# A helical minibinder for a bacterial transglutaminase-like protein

A tyrosine just beyond a pair of glycines marks this site on a bacterial transglutaminase-like domain-containing protein. Around it lie aromatic rings, aliphatic side chains and exposed backbone. All structures and effects described here are model predictions, untested by experiment.

Target sequence: MISKLNSKLPNVSNSLEYERVEKISLDLQEILEEIYYKSPAGGCYLIGHCLSEILNEYGLVSRKVTGKLALHIKNTNDKYAKYGIINLKGHYIGNYHTWCEVVINNETYIIDPSLKYNKLALKQYFDIKVNNKIPNLVFSKKANTYIYKYIEDISLECQSMSFLKRISTCRINEIVTKTLEKQNNEIRKAS

Starting binder, 89 residues: MEEEIEKEAEEVLEEVKEERLNVIKEYKFSEEELKNILRNMIFSSLLEYFFALGLENPKVSGEEADKMLMEYFKKNGKKLVVEFLEKLA

Every swap is made in the binder, and each mutant is compared with the template, the best design so far.

## The middle of the second helix

Swapping methionine 41 to leucine, serine 44 to asparagine and glutamate 64 to aspartate is likely beneficial for binding. Leu41 keeps methionine's contacts with target Gly94 and Asn95. Asn44 rests on target Ile93 and Gly94, giving up serine's hydrogen bond to the Ile93 backbone, while position 64 stays out of steady contact. No swap can be credited alone, and all three enter the template.

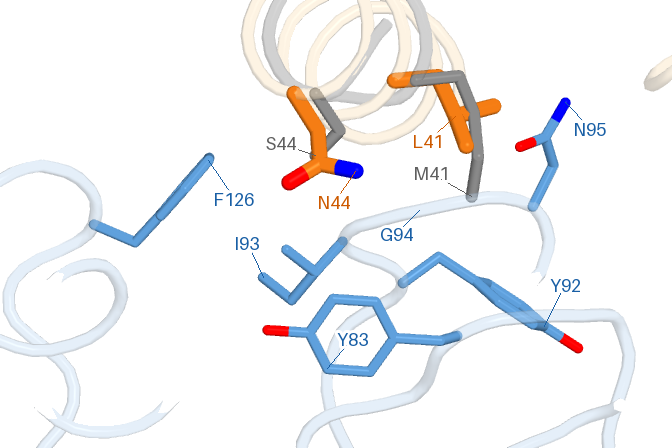
Methionine 41 to leucine and serine 44 to asparagine near target Ile93, Gly94 and Asn95, with old side chains gray, new ones orange and the target blue. Each close-up shows one of several predicted models, with close polar atoms joined by dashes; a bond that most other predictions lack is treated as absent in the text.

Flagging leucine 41 to methionine: probably looser than the template. Methionine touches target Asn95 but loses Gly94, so branched leucine may fit this loop better in the present setting. Leu41 stays.

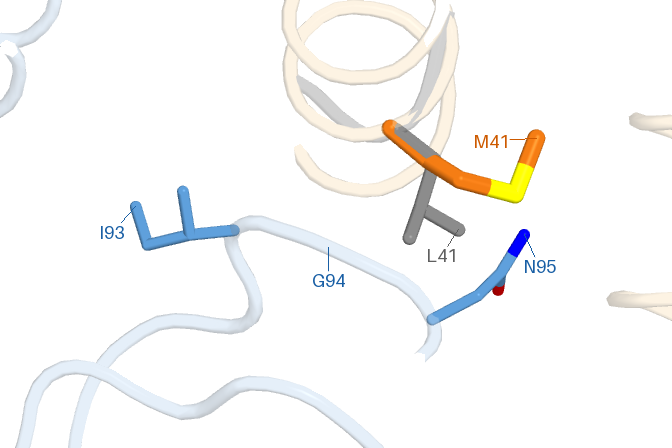
Leucine 41 to methionine beside target Ile93, Gly94 and Asn95.

## The far end of the second helix

With glutamate 48 to methionine, phenylalanine 51 to proline and leucine 55 to glycine, predicted binding worsens sharply. The mutant finds no reliable placement. In the template, Glu48 hydrogen-bonds to target Tyr96, Phe51 covers the target's Pro40 to Gly43 loop, and Leu55 lies against target Tyr36, Ile167 and Arg171. The swaps remove polar and hydrophobic contacts together, and proline probably disturbs the helix.

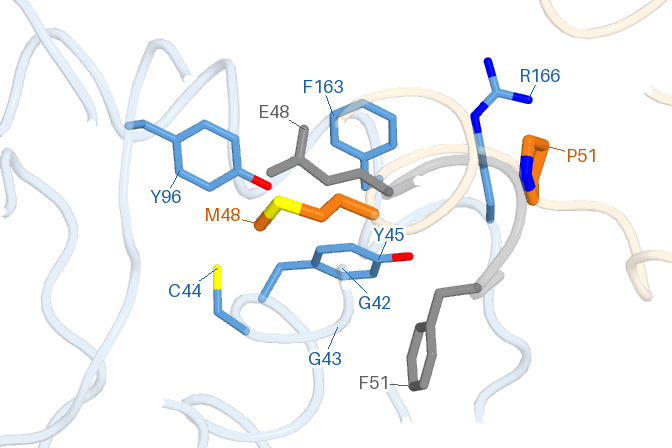
Phenylalanine 51 to proline and glutamate 48 to methionine, overlaid on the earlier pose near target Gly42, Tyr45 and Tyr96.

Leucine 55 to histidine is likely very detrimental to binding. Histidine still touches target Tyr36 and Ile167 but loses Arg171, including a hydrogen bond from the binder backbone. Neighboring Glu56 also loses a hydrogen bond to target Ser168. A flat, polar ring seems a poor substitute for leucine in this largely hydrophobic spot.

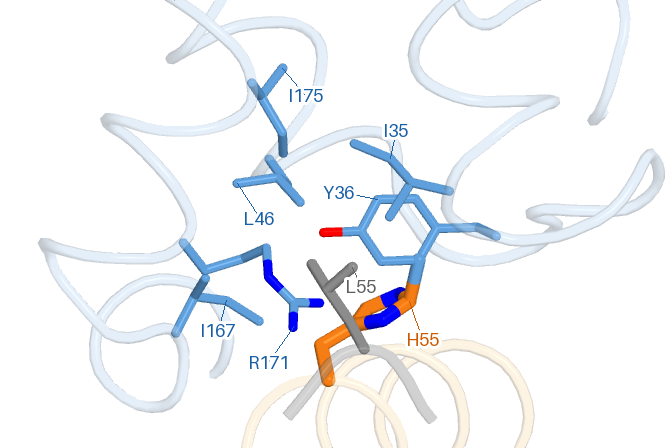
Leucine 55 to histidine among target Tyr36, Leu46, Ile167 and Arg171.

## The third helix

Flagging lysine 74 to glutamate: probably tighter than the template. Neither residue makes steady contact with the target, so local contacts do not explain the gain. Elsewhere the first helix engages, with Val12 on target Phe163, Glu15 hydrogen-bonded to target Ser162 and Arg20 on target Asn95. The charge reversal may act indirectly, and Glu74 joins the template.

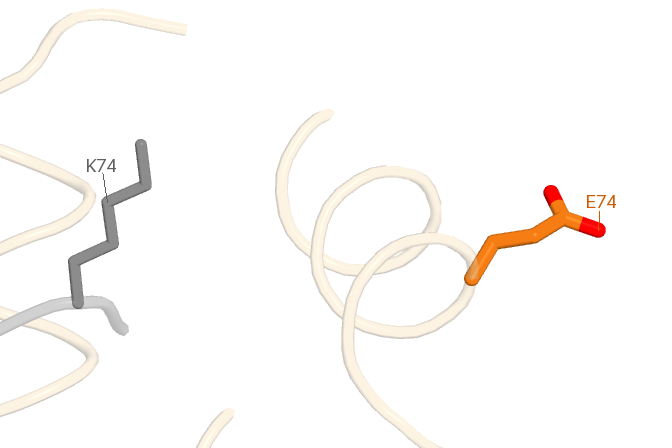
Lysine 74 to glutamate, with the old binder overlaid on the new pose and no target residue close enough to draw.

## Along the binding face

With asparagine 36 to histidine, leucine 47 to threonine, tyrosine 49 to valine and glutamate 56 to tryptophan, modelled binding worsens greatly. No dependable pose emerges. Asn36 only grazes the target in the template, but Leu47 covers target Ala41 and Gly42, and Tyr49 meets target Arg166. Tryptophan cannot reproduce the way Glu56 accepts hydrogen bonds from target Ser168, and threonine and valine are weaker helix formers. Any of these could contribute.

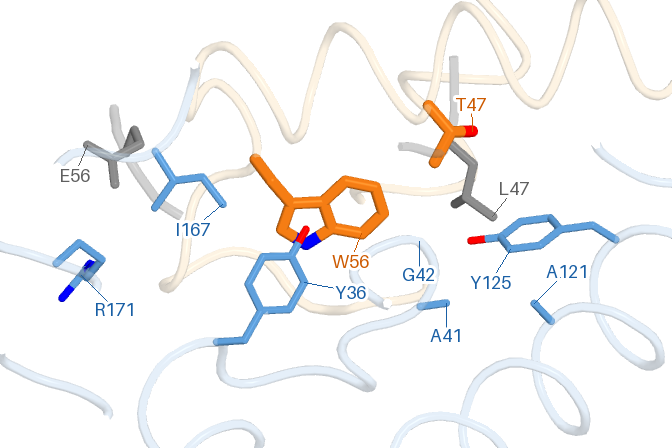
Glutamate 56 to tryptophan and leucine 47 to threonine, overlaid on the earlier pose near target Ala41, Gly42 and Ile167.

Swapping glutamate 19 to arginine, leucine 41 to methionine, asparagine 44 to serine and glutamate 56 to aspartate is likely beneficial. Arg19 settles against target Cys158, which glutamate only brushed. The shorter Asp56 preserves the hydrogen bonds to target Ser168, and Glu15 gains a salt bridge with target Arg166. Ser44 touches only lightly, while Met41 now meets target Tyr92. Methionine fared worse alone, so its effect may depend on its neighbors or be outweighed here. All four swaps carry forward.

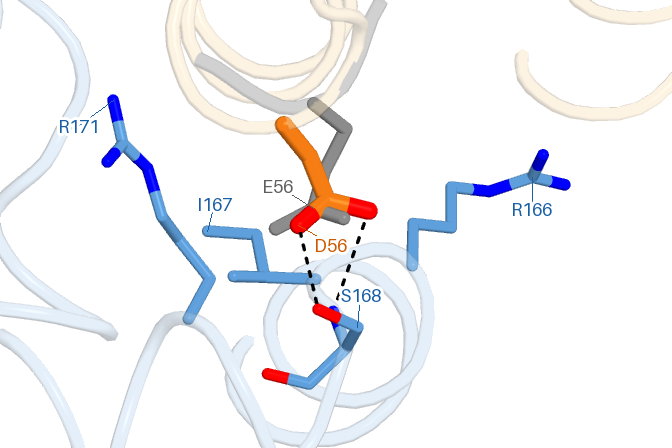
Glutamate 56 to aspartate beside target Ile167, Ser168 and Arg171.

Flagging glutamate 11 to lysine, tyrosine 27 to asparagine, phenylalanine 43 to tyrosine and phenylalanine 51 to tyrosine: probably indistinguishable from the template. Tyr43 still lies on target Tyr125 and Phe126. Tyr51 keeps covering the glycine-rich loop and adds a backbone hydrogen bond to target Tyr36. Asn27 retains target Ile85, and position 11 remains peripheral. Both aromatic sites appear to accommodate a hydroxyl, but the template is unchanged.

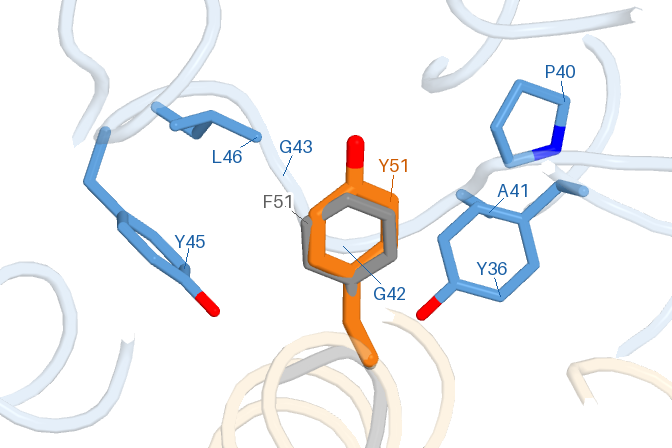
Phenylalanine 51 to tyrosine near target Tyr36, Pro40, Gly42 and Leu46.

With leucine 47 to alanine, alanine 52 to glycine and methionine 70 to leucine, predicted binding holds. Ala47 loses target Tyr125 and only skims Ala41 and Gly42. Gly52 trades contact with target Ile167 for a backbone hydrogen bond to target Tyr45, and Leu70 keeps methionine's place on target Tyr125. Bulk at 47 appears dispensable in this combination, which is not adopted.

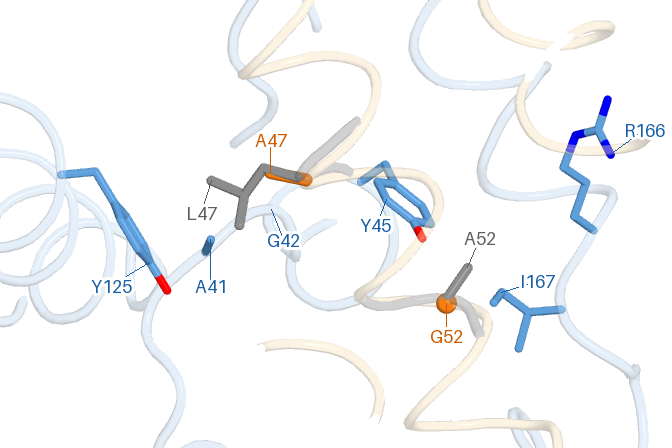
Leucine 47 to alanine and alanine 52 to glycine near target Ala41, Gly42, Tyr45 and Ile167.

Swapping valine 12 to leucine, phenylalanine 43 to valine, alanine 52 to serine and leucine 55 to phenylalanine is likely detrimental. Leu12 loses target Arg166, as does the Glu15 salt bridge, and Val43 no longer reaches target Tyr125. Ser52 keeps target Ile167 and adds Arg166. Phe55 extends to target Leu32 and Ile35 but stops packing against Arg171. Its wider reach brings no net gain, though the blame cannot be isolated.

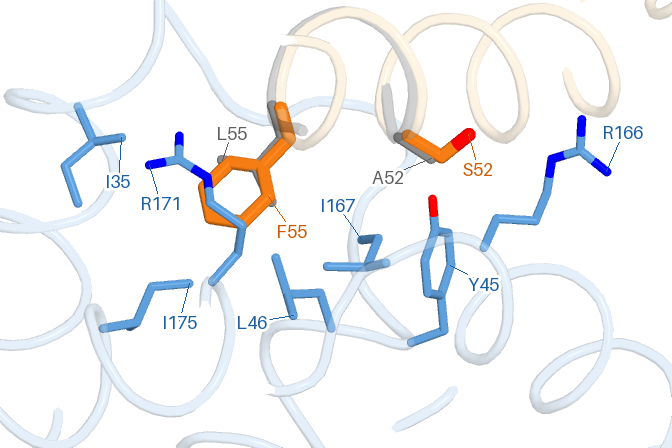
Leucine 55 to phenylalanine and alanine 52 to serine near target Ile35, Leu46, Ile167 and Arg171.

## The first helix

Flagging arginine 20 to histidine: probably no different from the template in affinity. Histidine stays on target Asn95 and hydrogen-bonds to target Gln159, while Glu15 exchanges its salt bridge for a hydrogen bond to target Ser162. This polar edge seems to accept either arrangement. Arg20 stays.

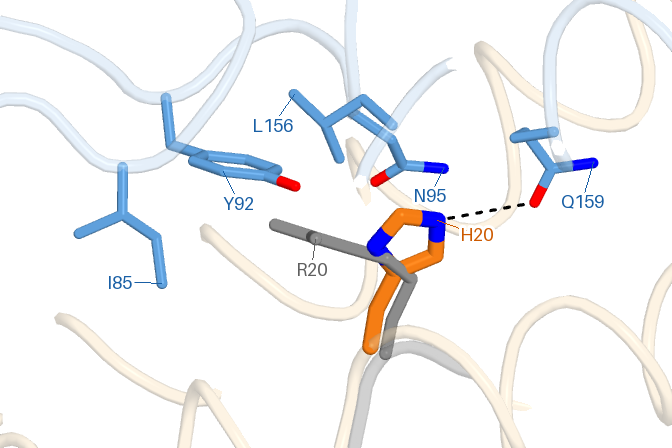
Arginine 20 to histidine beside target Asn95 and Gln159.

## The strand edge and the glycine-rich loop

With asparagine 40 to glutamine, phenylalanine 50 to isoleucine and leucine 55 to phenylalanine, computed binding worsens markedly. Gln40 loses asparagine's hydrogen bond to the backbone of target Tyr92, along with contacts to Ile93 and Phe126. Ile50 gives up a faint touch on target Tyr36. The binder shifts, with Phe55 moving onto the loop that Phe51 covers in the template, and the first helix losing target Phe163 and Arg166. The longer amide, the larger ring or both may upset the alignment.

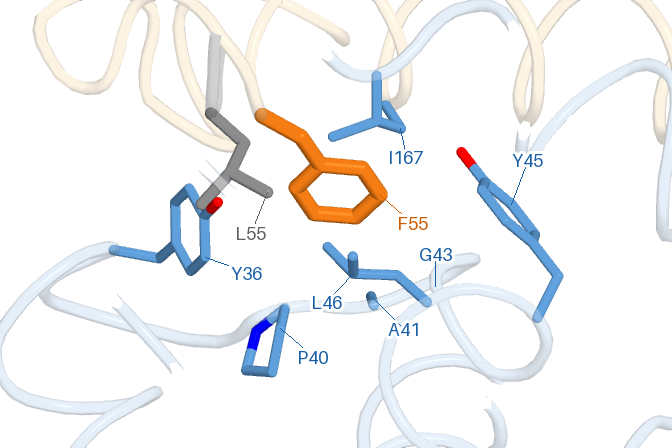
Leucine 55 to phenylalanine near target Tyr36, Pro40, Gly43 and Tyr45.

Swapping glutamate 8 to threonine, isoleucine 37 to valine, asparagine 40 to arginine and phenylalanine 50 to arginine is likely highly detrimental. The complex has no trustworthy pose. In the template, Glu8 and Phe50 are marginal to the interface, whereas Ile37 and Asn40 both engage target Tyr92. Long, charged arginine plausibly cannot replace the compact amide at 40, although this swap is not tested alone.

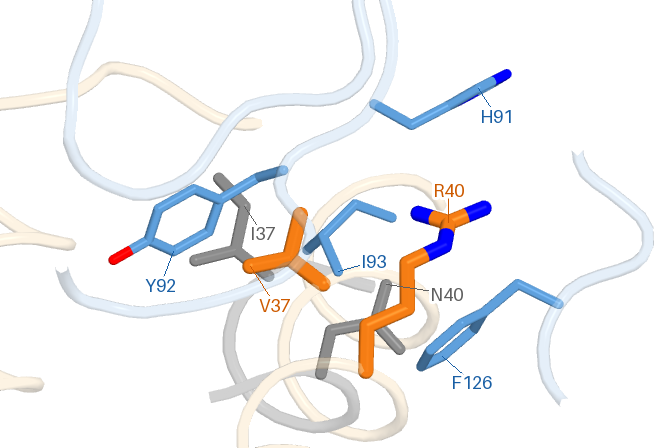
Asparagine 40 to arginine and isoleucine 37 to valine, overlaid on the earlier pose near target Tyr92, Ile93 and Phe126.

## The flanks of the interface

Flagging arginine 19 to methionine, alanine 52 to proline and methionine 70 to glycine: probably looser than the template. Met19 keeps target Cys158 and adds Gln159, but Gly70 loses target Tyr125. Pro52 still touches target Ile167, while Leu55 and Asp56 both lose it, and Asp56 also loses its hydrogen bond to the target Ser168 backbone. Proline may distort this end of the helix.

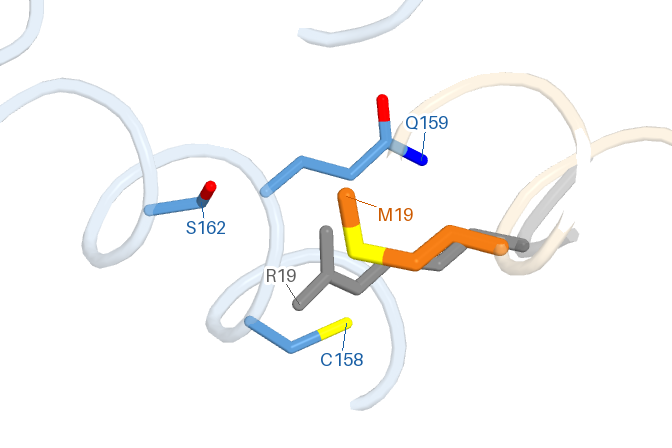
Arginine 19 to methionine beside target Cys158, Gln159 and Ser162.

With valine 12 to isoleucine, arginine 19 to methionine and aspartate 66 to phenylalanine, expected binding holds. Ile12 preserves the contacts with target Phe163 and Arg166, and Met19 again meets target Cys158 and Gln159. Phe66 exchanges a hydrogen bond to target Tyr125 for packing on target Tyr36. Tolerance of Met19 here points toward the proline or glycine in the previous mutant. The template stands.

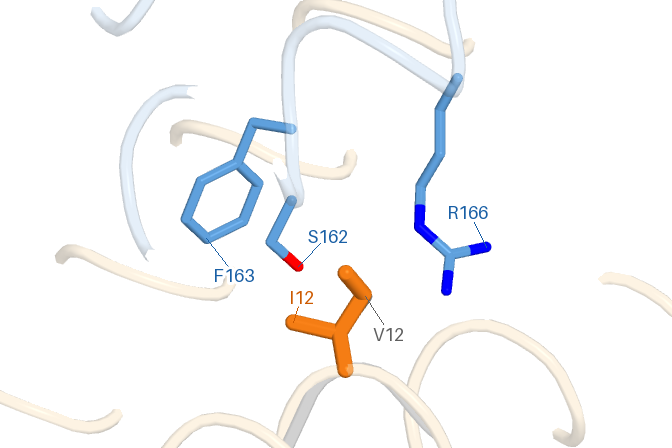
Valine 12 to isoleucine beside target Phe163 and Arg166.

Swapping glutamate 8 to lysine, alanine 52 to serine and glutamate 63 to leucine is likely neutral for binding. Ser52 rests on target Ile167 as alanine does, suggesting that another small residue fits. Positions 8 and 63 only brush the target before and after. None of these swaps is kept.

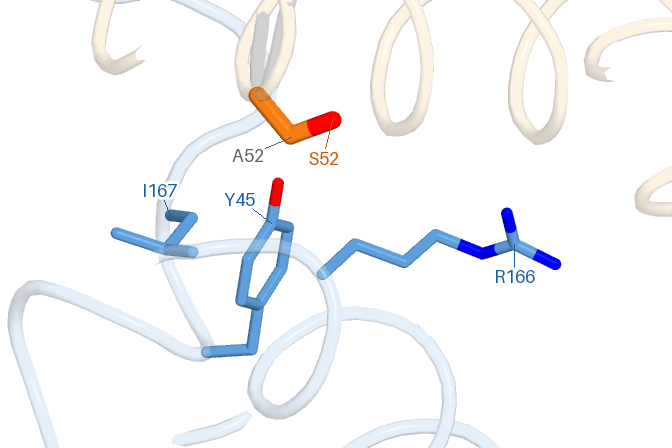
Alanine 52 to serine near target Tyr45, Arg166 and Ile167.

## What the target asks of a binder

The best design is predicted to bind far better than the start, with a confidently modelled interface. It carries Arg19, Asp56, Asp64 and Glu74, with positions 41 and 44 back at their starting residues.

Final sequence: MEEEIEKEAEEVLEEVKERRLNVIKEYKFSEEELKNILRNMIFSSLLEYFFALGLDNPKVSGEDADKMLMEYFEKNGKKLVVEFLEKLA

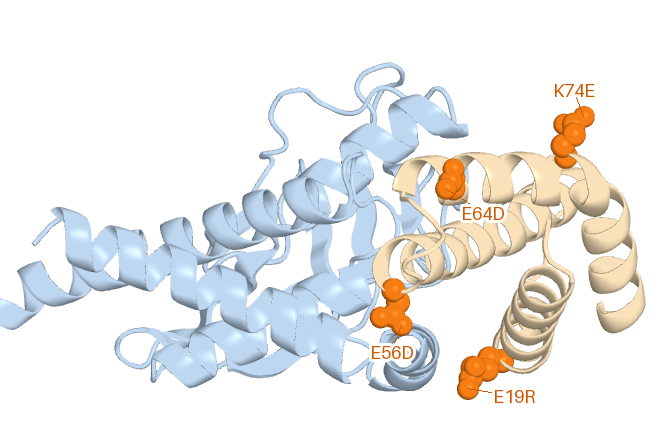
The final complex, with the target pale blue, the binder pale orange and side chains that differ from the start as orange spheres.

The predictions favor an interface carried by the binder's second helix. The best-supported preference is leucine at 55, against target Tyr36, Leu46, Ile167, Arg171 and Ile175. Evidence from combined swaps favors Asn40 at the backbone of target Tyr92, Glu48 at target Tyr96, and aspartate or glutamate at 56 for target Ser168. Phenylalanine or tyrosine suits both 43, on target Tyr125 and Phe126, and 51, over the glycine-rich loop. Position 52 suits a small residue.

On the flanks, the predictions favor valine or isoleucine at 12 against target Phe163, and methionine or leucine at 70 against target Tyr125. Glu74 helps without touching the target. They argue against histidine at 55 and, less conclusively, against phenylalanine there, longer side chains at 40, tryptophan at 56 and proline within the binding helix.